User: The target is the protein component of ribonuclease P from Gammaproteobacteria: MTNNDYKYPKTARLLSSKQFKNVFDFSDKKIHQPHLMTFIKKNELKNARLGLAITKKKVPTAVARNNLKRLIREDFRICNKNLGNVDIVFIVKKPIKEISDNELKKQIKVIFNKIMSYKV

The starting binder is this nanobody: EVQLVESGGGLVQPGGSLRLSCAASGFMLDQLTMAWFRQAPGKEREFVAESNGFGTTKYGASVVGRFTMSRDDSKNTVYLQMNSLRAEDTAVYYCAATFEFFSDREYIYWGQGTLVTVSS

Backbone model:
Amino acid sequence: MTNNDYKYPKTARLLSSKQFKNVFDFSDKKIHQPHLMTFIKKNELKNARLGLAITKKKVPTAVARNNLKRLIREDFRICNKNLGNVDIVFIVKKPIKEISDNELKKQIKVIFNKIMSYKV
Amino acid sequence: EVQLVESGGGLVQPGGSLRLSCAASGFMLDQLTMAWFRQAPGKEREFVAESNGFGTTKYGASVVGRFTMSRDDSKNTVYLQMNSLRAEDTAVYYCAATFEFFSDREYIYWGQGTLVTVSS
């Protein structure tokens, strides 16, 4: 087990290729921002789950990939109680090297706000 | 849903060349690790080639130096250029895919295959 399991438990993660495949193949909704997008699928659990599809092609450095993961996880944690029973996968559509952390945070927040608004 | 459709198989003489194509749909090719496999009658499926999201390729020992895999992300298509063909290359060739952001090599999408016959 990793040292992050307590903060981001396995029950809140998409961990396998098959879990990601299920969301990509059968998503109920897609939400776009300029550099990020999400696939959203209702699940049969009692909680939301988050998957992060961040490729080396779009985000070449490990530091940048880990920073983006951290930003997304922060908003997921904050929004958790209002997300409902959905699997959420984030994808990087365009390279992010030329945009600020503030712009990334903005796009992430818009996505989560849209997820929460469709739940109600 | 991701779908993979192979084409370009056929009959070719020993020493000849053939180019296979695999058209991907339903997902962005740049998010996928793509591969070619082959299966001759009565034999186990054999790895042929793999291209990750960076365009870097790996080859099976039996085909290295003779086969070249390439990808055209703008056409959502991968290719296998097969040169110096031998009778032992006779097989059904399958295109396969998995997610680039996983390190496991569980290929989760498969095409229907295209037959290559190398015969005098």
């Amino acid at each position: 087990m990793t040292n992050n399991d307590y903060k981001y438990p396995k029950t809140a993660r998409l961990l396998s290729s098959k879990q990601f495949k299920n969301v990509f193949d059968f998503s109920d909704k897609k939400i776009h921002q300029p550099h990020l997008m999400t696939f959203i699928k209702k699940n049969e659990l009692k909680n939301a789950r988050l998957g992060l599809a961040i490729t080396k092609k779009k985000v070449p450095t490990a530091v940048a990939r880990n920073n983006l993961k951290r930003l997304i996880r922060e908003d997921f944690r904050i929004c958790n109680k209002n997300l409902g029973n959905v699997d959420i996968v984030f994808i990087v559509k365009k390279p992010i090297k030329e945009i600020s952390d503030n712009e990334l945070k903005k796009q992430i927040k818009v996505i989560f706000n849209k997820i929460m608004s469709y739940k109600v | 849903e991701v779908q993979l459709v192979e084409s370009g198989g056929g009959l070719v003489q020993p020493g000849g060349s053939l180019r296979l194509s695999c058209a991907a749909s339903g997902f962005m090719l740049d998010q996928l690790t793509m591969a070619w496999f082959r299966q001759a009658p009565g034999k186990e499926r054999e790895f042929v080639a793999e291209s990750n999201g960076f365009g870097t390729t790996k080859y099976g020992a039996s085909v290295v130096g003779r086969f070249t895999m390439s990808r055209d992300d703008s056409k959502n298509t991968v290719y296998l250029q097969m040169n110096s063909l031998r009778a032992e290359d006779t097989a059904v060739y399958y295109c396969a895919a998995t997610f680039e952001f996983f390190s496991d090599r569980e290929y989760i999408y498969w095409g229907q295959g295209t037959l290559v016959t190398v015969s005098s």

Where does it sit?

Reply: All structures and binding effects described here are computed predictions, not measurements. Numbering is sequential along each chain, with no antibody scheme.

The nanobody's CDR3 loop places F99, F101 and F102 around a target helix bearing S17, F20, K21 and F24, while binder Y109 hydrogen-bonds to target D25. CDR1 lies against target strand residues F39 and I91. Binder D30 and D73 form salt bridges with K58 and K57, respectively, in a target loop.

User: Each trial is compared with the best design so far, the reference. What does F101N+I108Y+Y109R do to the starting binder?

Reply: It ranks far worse. The variant cannot be placed reliably, so its contacts are unknown. The mutations remove the ring lying against target F20, F24, A53 and T55, replace the tyrosine bonded to target D25, and add bulk beside target S17 and K21. Any of these could contribute.

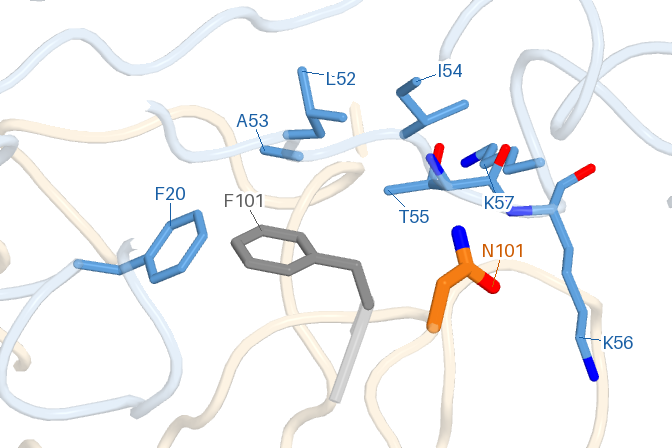
F101N is overlaid on the earlier design's pose near target F20, A53 and T55, with the old side chain gray, the new one orange and target residues blue. Only one of the repeated predictions is pictured each time, with dashes for its possible hydrogen bonds; the description keeps to bonds found in a majority of the models.

User: What about E100A, in CDR3?

Reply: It ranks better and becomes the reference. The glutamate rests against target T55, which alanine only grazes. Perhaps it helps to remove a charge that has no salt bridge in this pose, since shielding an unpaired charge from water is costly.

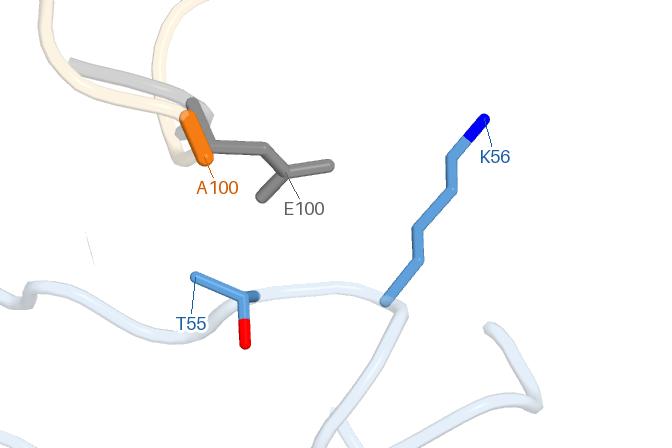
E100A is shown with target T55 and K56.

User: How does F102L fare?

Reply: It ranks about the same, so the reference stays. Leucine retains target S17 and F20 but gives up L15 and S16. Binder F27 also leaves target F39, and binder Q31 loses its hydrogen bond to the target backbone. An aromatic ring seems dispensable at position 102.

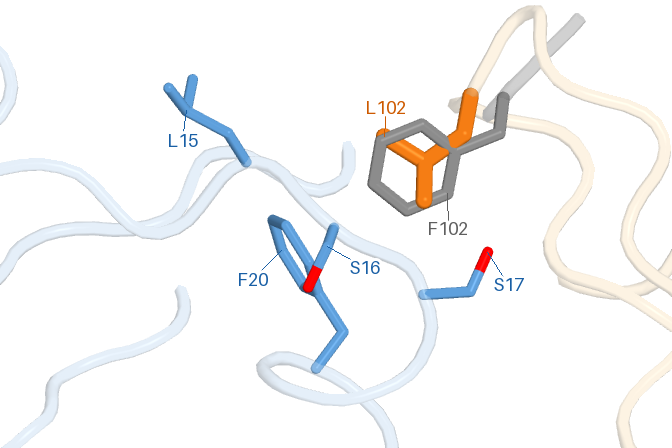
F102L is shown beside target L15, S16, S17 and F20.

User: And A100N?

Reply: That is computed to be strongly unfavorable. Alanine only brushes target T55, and the asparagine variant has no dependable pose to compare. The contacts leave this unexplained, as does size, since the larger glutamate fits here.

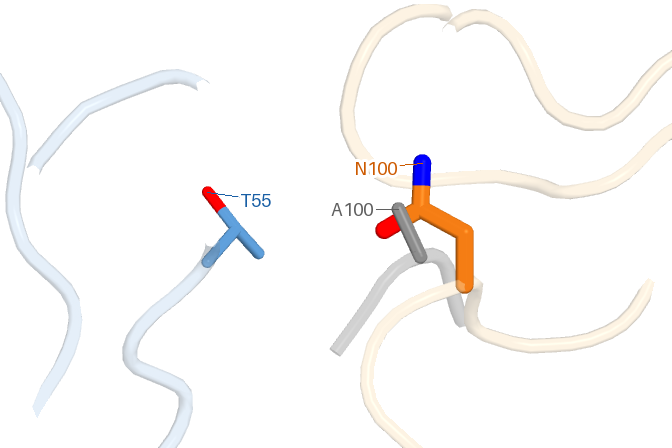
A100N appears next to target T55.

User: What happens with Q31L+F102L?

Reply: The pair is predicted to bind better, and both mutations carry forward. In CDR1, L31 stays against target I91 but lacks glutamine's hydrogen bond to the backbone of target V92. Binder L102 again meets target S17 and F20. Elsewhere, binder D104 gains a hydrogen bond to target S17, while binder F27 leaves target F39 and I91.

Because F102L alone is neutral, Q31L probably drives the gain, alone or in partnership. Leucine may suit its nonpolar surroundings better than an amide does.

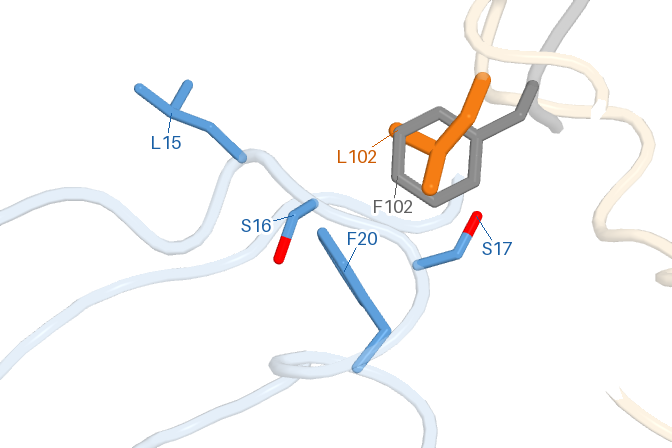
F102L is drawn with target L15, S16, S17 and F20.

User: What does M28I do in CDR1?

Reply: The ranking is essentially unchanged, and the mutation is not kept. Methionine only skims target K58, I91 and V92, and isoleucine skims just I91. Binder L31 and E106 gain contact with target F24 and S17, respectively, while binder E1 leaves target D25.

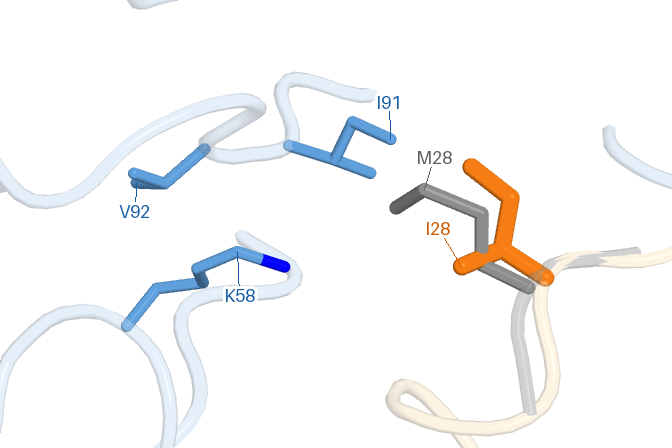
M28I is shown near target K58, I91 and V92.

User: And I108V, in CDR3?

Reply: It is superior by the score and joins the reference. Valine meets target S17 and K21 as isoleucine does, with one carbon fewer. Binder T98 gains a hydrogen bond to target S17, and binder L102 reaches target S16, suggesting that the smaller side chain lets the loop settle against the helix.

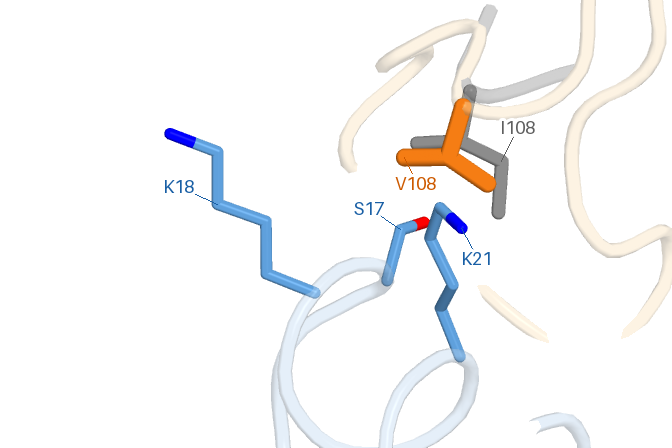
I108V is shown with target S17, K18 and K21.

User: How does M28I fare on this reference?

Reply: It again ranks level, so the reference stands. Methionine now rests on target I91, whereas isoleucine finds no lasting partner. New contacts from binder E1 to target D25 and binder L31 to target F24 may offset that loss.

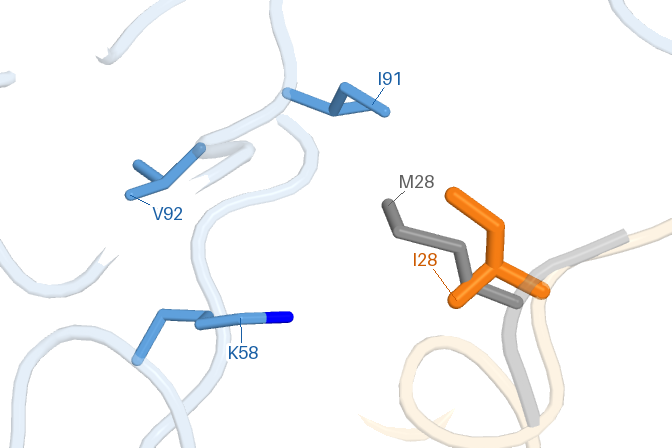
M28I is drawn alongside target K58, I91 and V92.

User: What about M28I+T33V+A100E?

Reply: The combination ranks better, and all three carry forward. Binder residue 28 trades target I91 for F24 and F39. Binder F27 shifts from target F24 to M37 and F39, and binder L31 gains target F24. Where A100 has no stable contact, E100 lies against target T55 and K56 and hydrogen-bonds to the K56 backbone. Residue 33 has no lasting target contact either way, and binder D73 loses its salt bridge.

The rearranged CDR1 and the new backbone bond may both help, but no mutation can be credited alone. Glutamate lacks that bond in the starting design, so its value may depend on its surroundings.

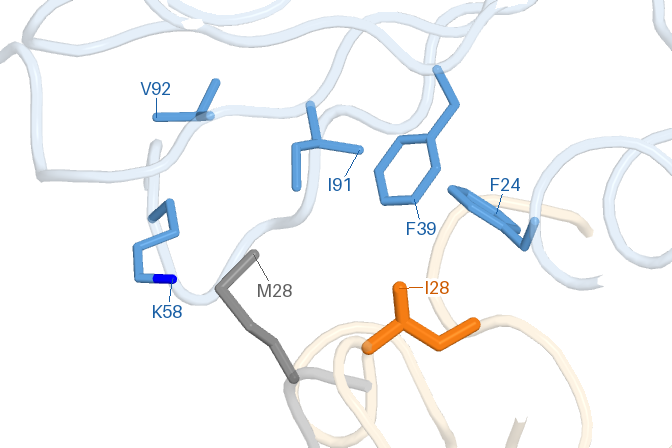
M28I is shown among target F24, F39 and I91.

User: What comes of L31I+F54V+F101Y?

Reply: It is far inferior by the score. The mutated positions keep their target partners: F24 for residue 31, which adds T55; K56 and K57 for residue 54 in CDR2; and F20 and A53 for residue 101. However, binder E100 loses target T55 and its backbone bond. That loss, altered packing or a poorly accommodated tyrosine hydroxyl could matter, and the trial cannot separate them.

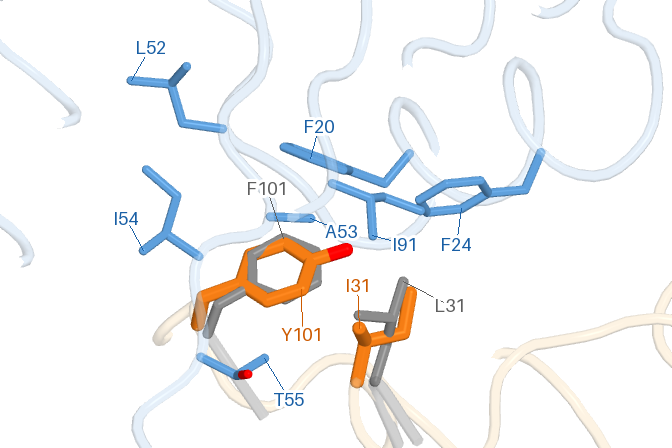
F101Y and L31I are shown with target F20, F24, A53 and T55.

User: And Y109L, at the end of CDR3?

Reply: It is predicted to bind much worse. Tyrosine lies against target K21 and D25 and hydrogen-bonds to D25, while leucine retains only K21. The ring's reach and its hydroxyl probably matter, and regaining the salt bridge from binder D73 to target K57 does not compensate.

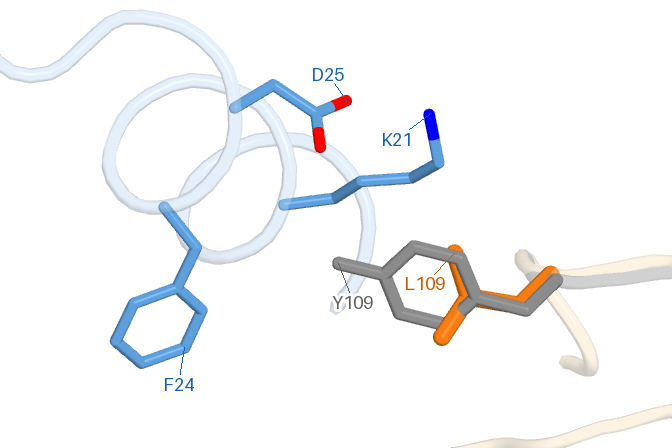
Y109L is shown beside target K21, F24 and D25.

User: How does F99W+L102W do?

Reply: It ranks worse. W99 keeps target S17, F20, K21 and F24 and adds a hydrogen bond to the S17 backbone, while W102 adds target L15. These extra contacts do not explain the decline, though two bulky rings may strain the loop.

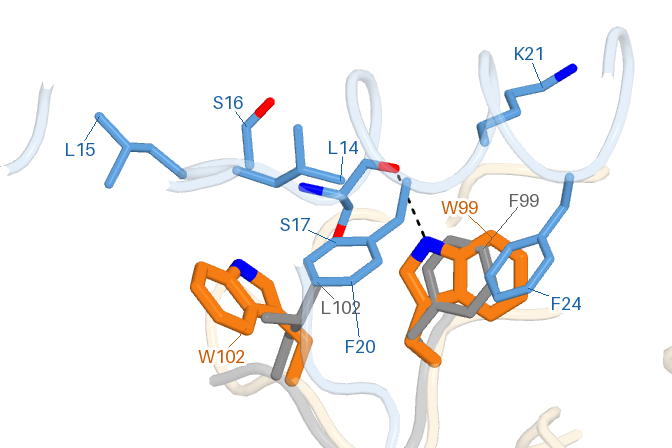
F99W and L102W appear with target L15, S17, F20 and F24.

User: What about V108F?

Reply: It is computed to be highly unfavorable. Phenylalanine keeps target S17 and K21 but loses K18, which valine reaches in this reference. Binder D104 loses its hydrogen bonds to target S17, and binder L102 leaves target S16. The ring plausibly pushes CDR3 away, consistent with valine outranking isoleucine.

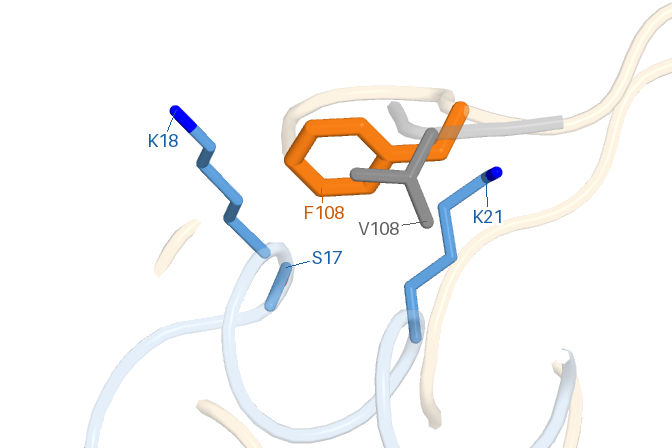
V108F is drawn with target S17, K18 and K21.

User: And L31Y?

Reply: This variant ranks far worse. Tyrosine leaves target F24 for T55 and I91 and hydrogen-bonds to the backbone of target V92, as glutamine does initially. Binder F27 loses target M37, and binder E100 loses its bond to target K56. The larger residue apparently disturbs its neighbors more than its own bond repays.

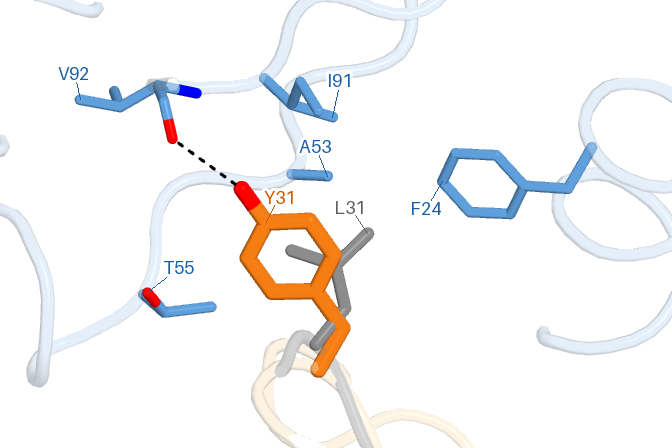
L31Y is shown among target F24, T55, I91 and V92.

User: What does I28V+L31I+V108P give?

Reply: A design predicted to bind far worse. V28 loses target F24 and F39, I31 keeps target F24 and adds T55, and P108 loses target K18. The hydrogen bonds from binder D104 to target S17 also disappear. Shorter reach in CDR1 or proline's constraint on CDR3 could be responsible, but no mutation is isolated.

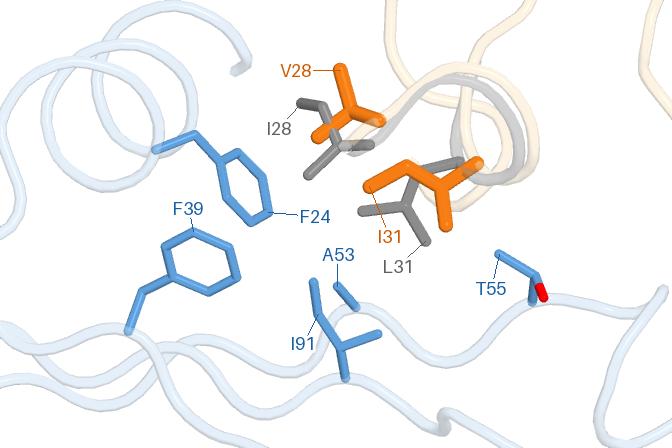
L31I and I28V are shown near target F24, F39 and T55.

User: How about I28W+D104T?

Reply: It is inferior by the score. Tryptophan keeps target F39 but exchanges F24 for M37. Binder F27 moves back to target F24, which binder L31 leaves. Threonine hardly reaches target S17, where aspartate makes hydrogen bonds. Either the reshuffled packing or the missing bonds may account for the drop.

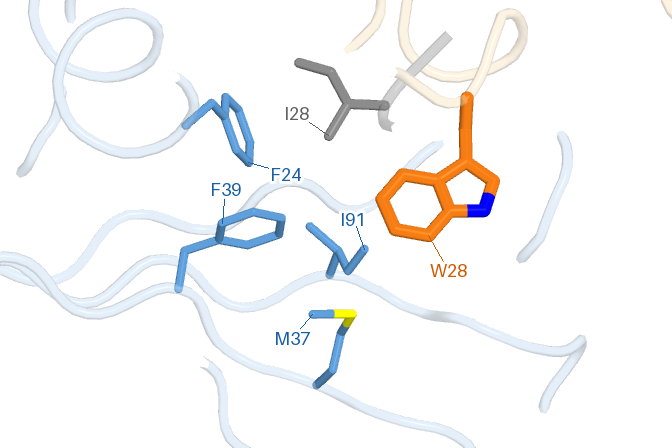
I28W is drawn with target F24, M37 and F39.

User: What does D30E do?

Reply: It is computed to be neutral and is not kept. Both acids form a salt bridge with target K58, whose flexible side chain probably accommodates the extra length.

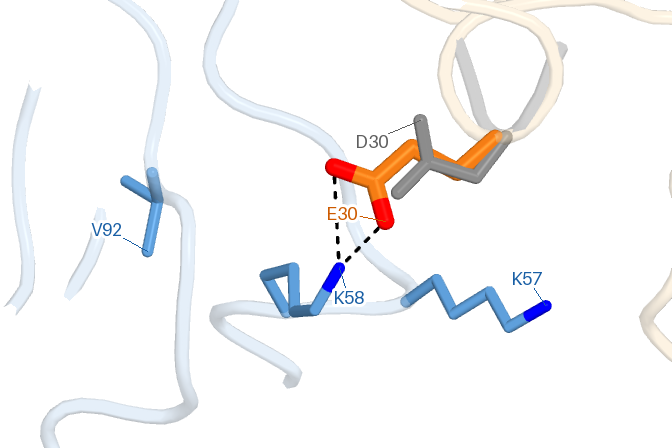
D30E is shown near target K57 and K58.

User: And F27Q+D30N?

Reply: It ranks about level, leaving the reference in place. Q27 keeps target F39, loses M37 and hydrogen-bonds to target K30. Binder N30 gives up the salt bridge to target K58, while binder E106 gains one with target K18. Gains may balance losses, or these contacts may matter little.

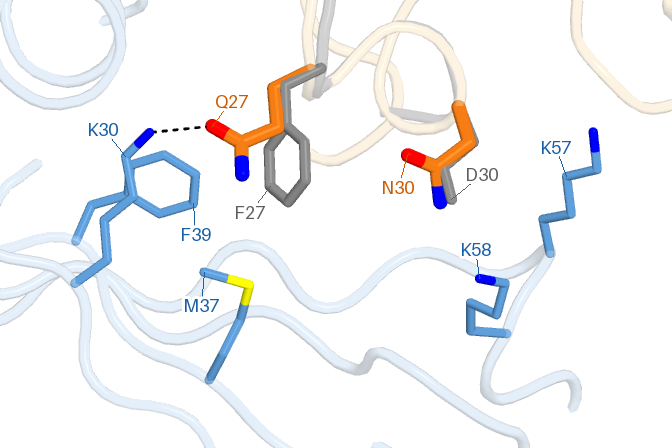
F27Q and D30N appear with target K30, M37, F39 and K58.

User: Which design is best overall?

Reply: The one carrying M28I+Q31L+T33V+F102L+I108V, with position 100 back at glutamate. It ranks far better than the start, and its interface is predicted with confidence: EVQLVESGGGLVQPGGSLRLSCAASGFILDLLVMAWFRQAPGKEREFVAESNGFGTTKYGASVVGRFTMSRDDSKNTVYLQMNSLRAEDTAVYYCAATFEFLSDREYVYWGQGTLVTVSS

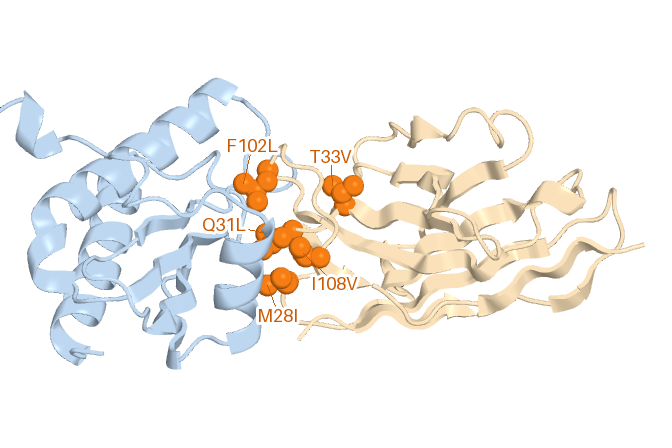
The final complex shows the target in pale blue and the binder in pale orange, with side chains that differ from the start as orange spheres.

User: What does this target want from a binder?

Reply: The predictions favor hydrophobic side chains of the right size around target F20 and F24. In CDR3, that means phenylalanines at 99 and 101, with leucine sufficient at 102. In CDR1, they favor leucine at 31, while isoleucine at 28 is part of a gain only alongside T33V+A100E.

Around that core, they favor binder Y109 bonding to target D25, and a compact valine at 108 with binder D104 bonding to target S17. In the best design, binder E100 and F54 meet the target's lysine-rich loop, though neither is shown to help alone. Binder positions 27 and 30 appear more tolerant.

The predictions disfavor aromatic bulk at 31 or 108, paired tryptophans at 99 and 102, asparagine at 100 and leucine at 109. Added contacts alone do not ensure better predicted binding, especially when neighboring residues lose their hydrogen bonds.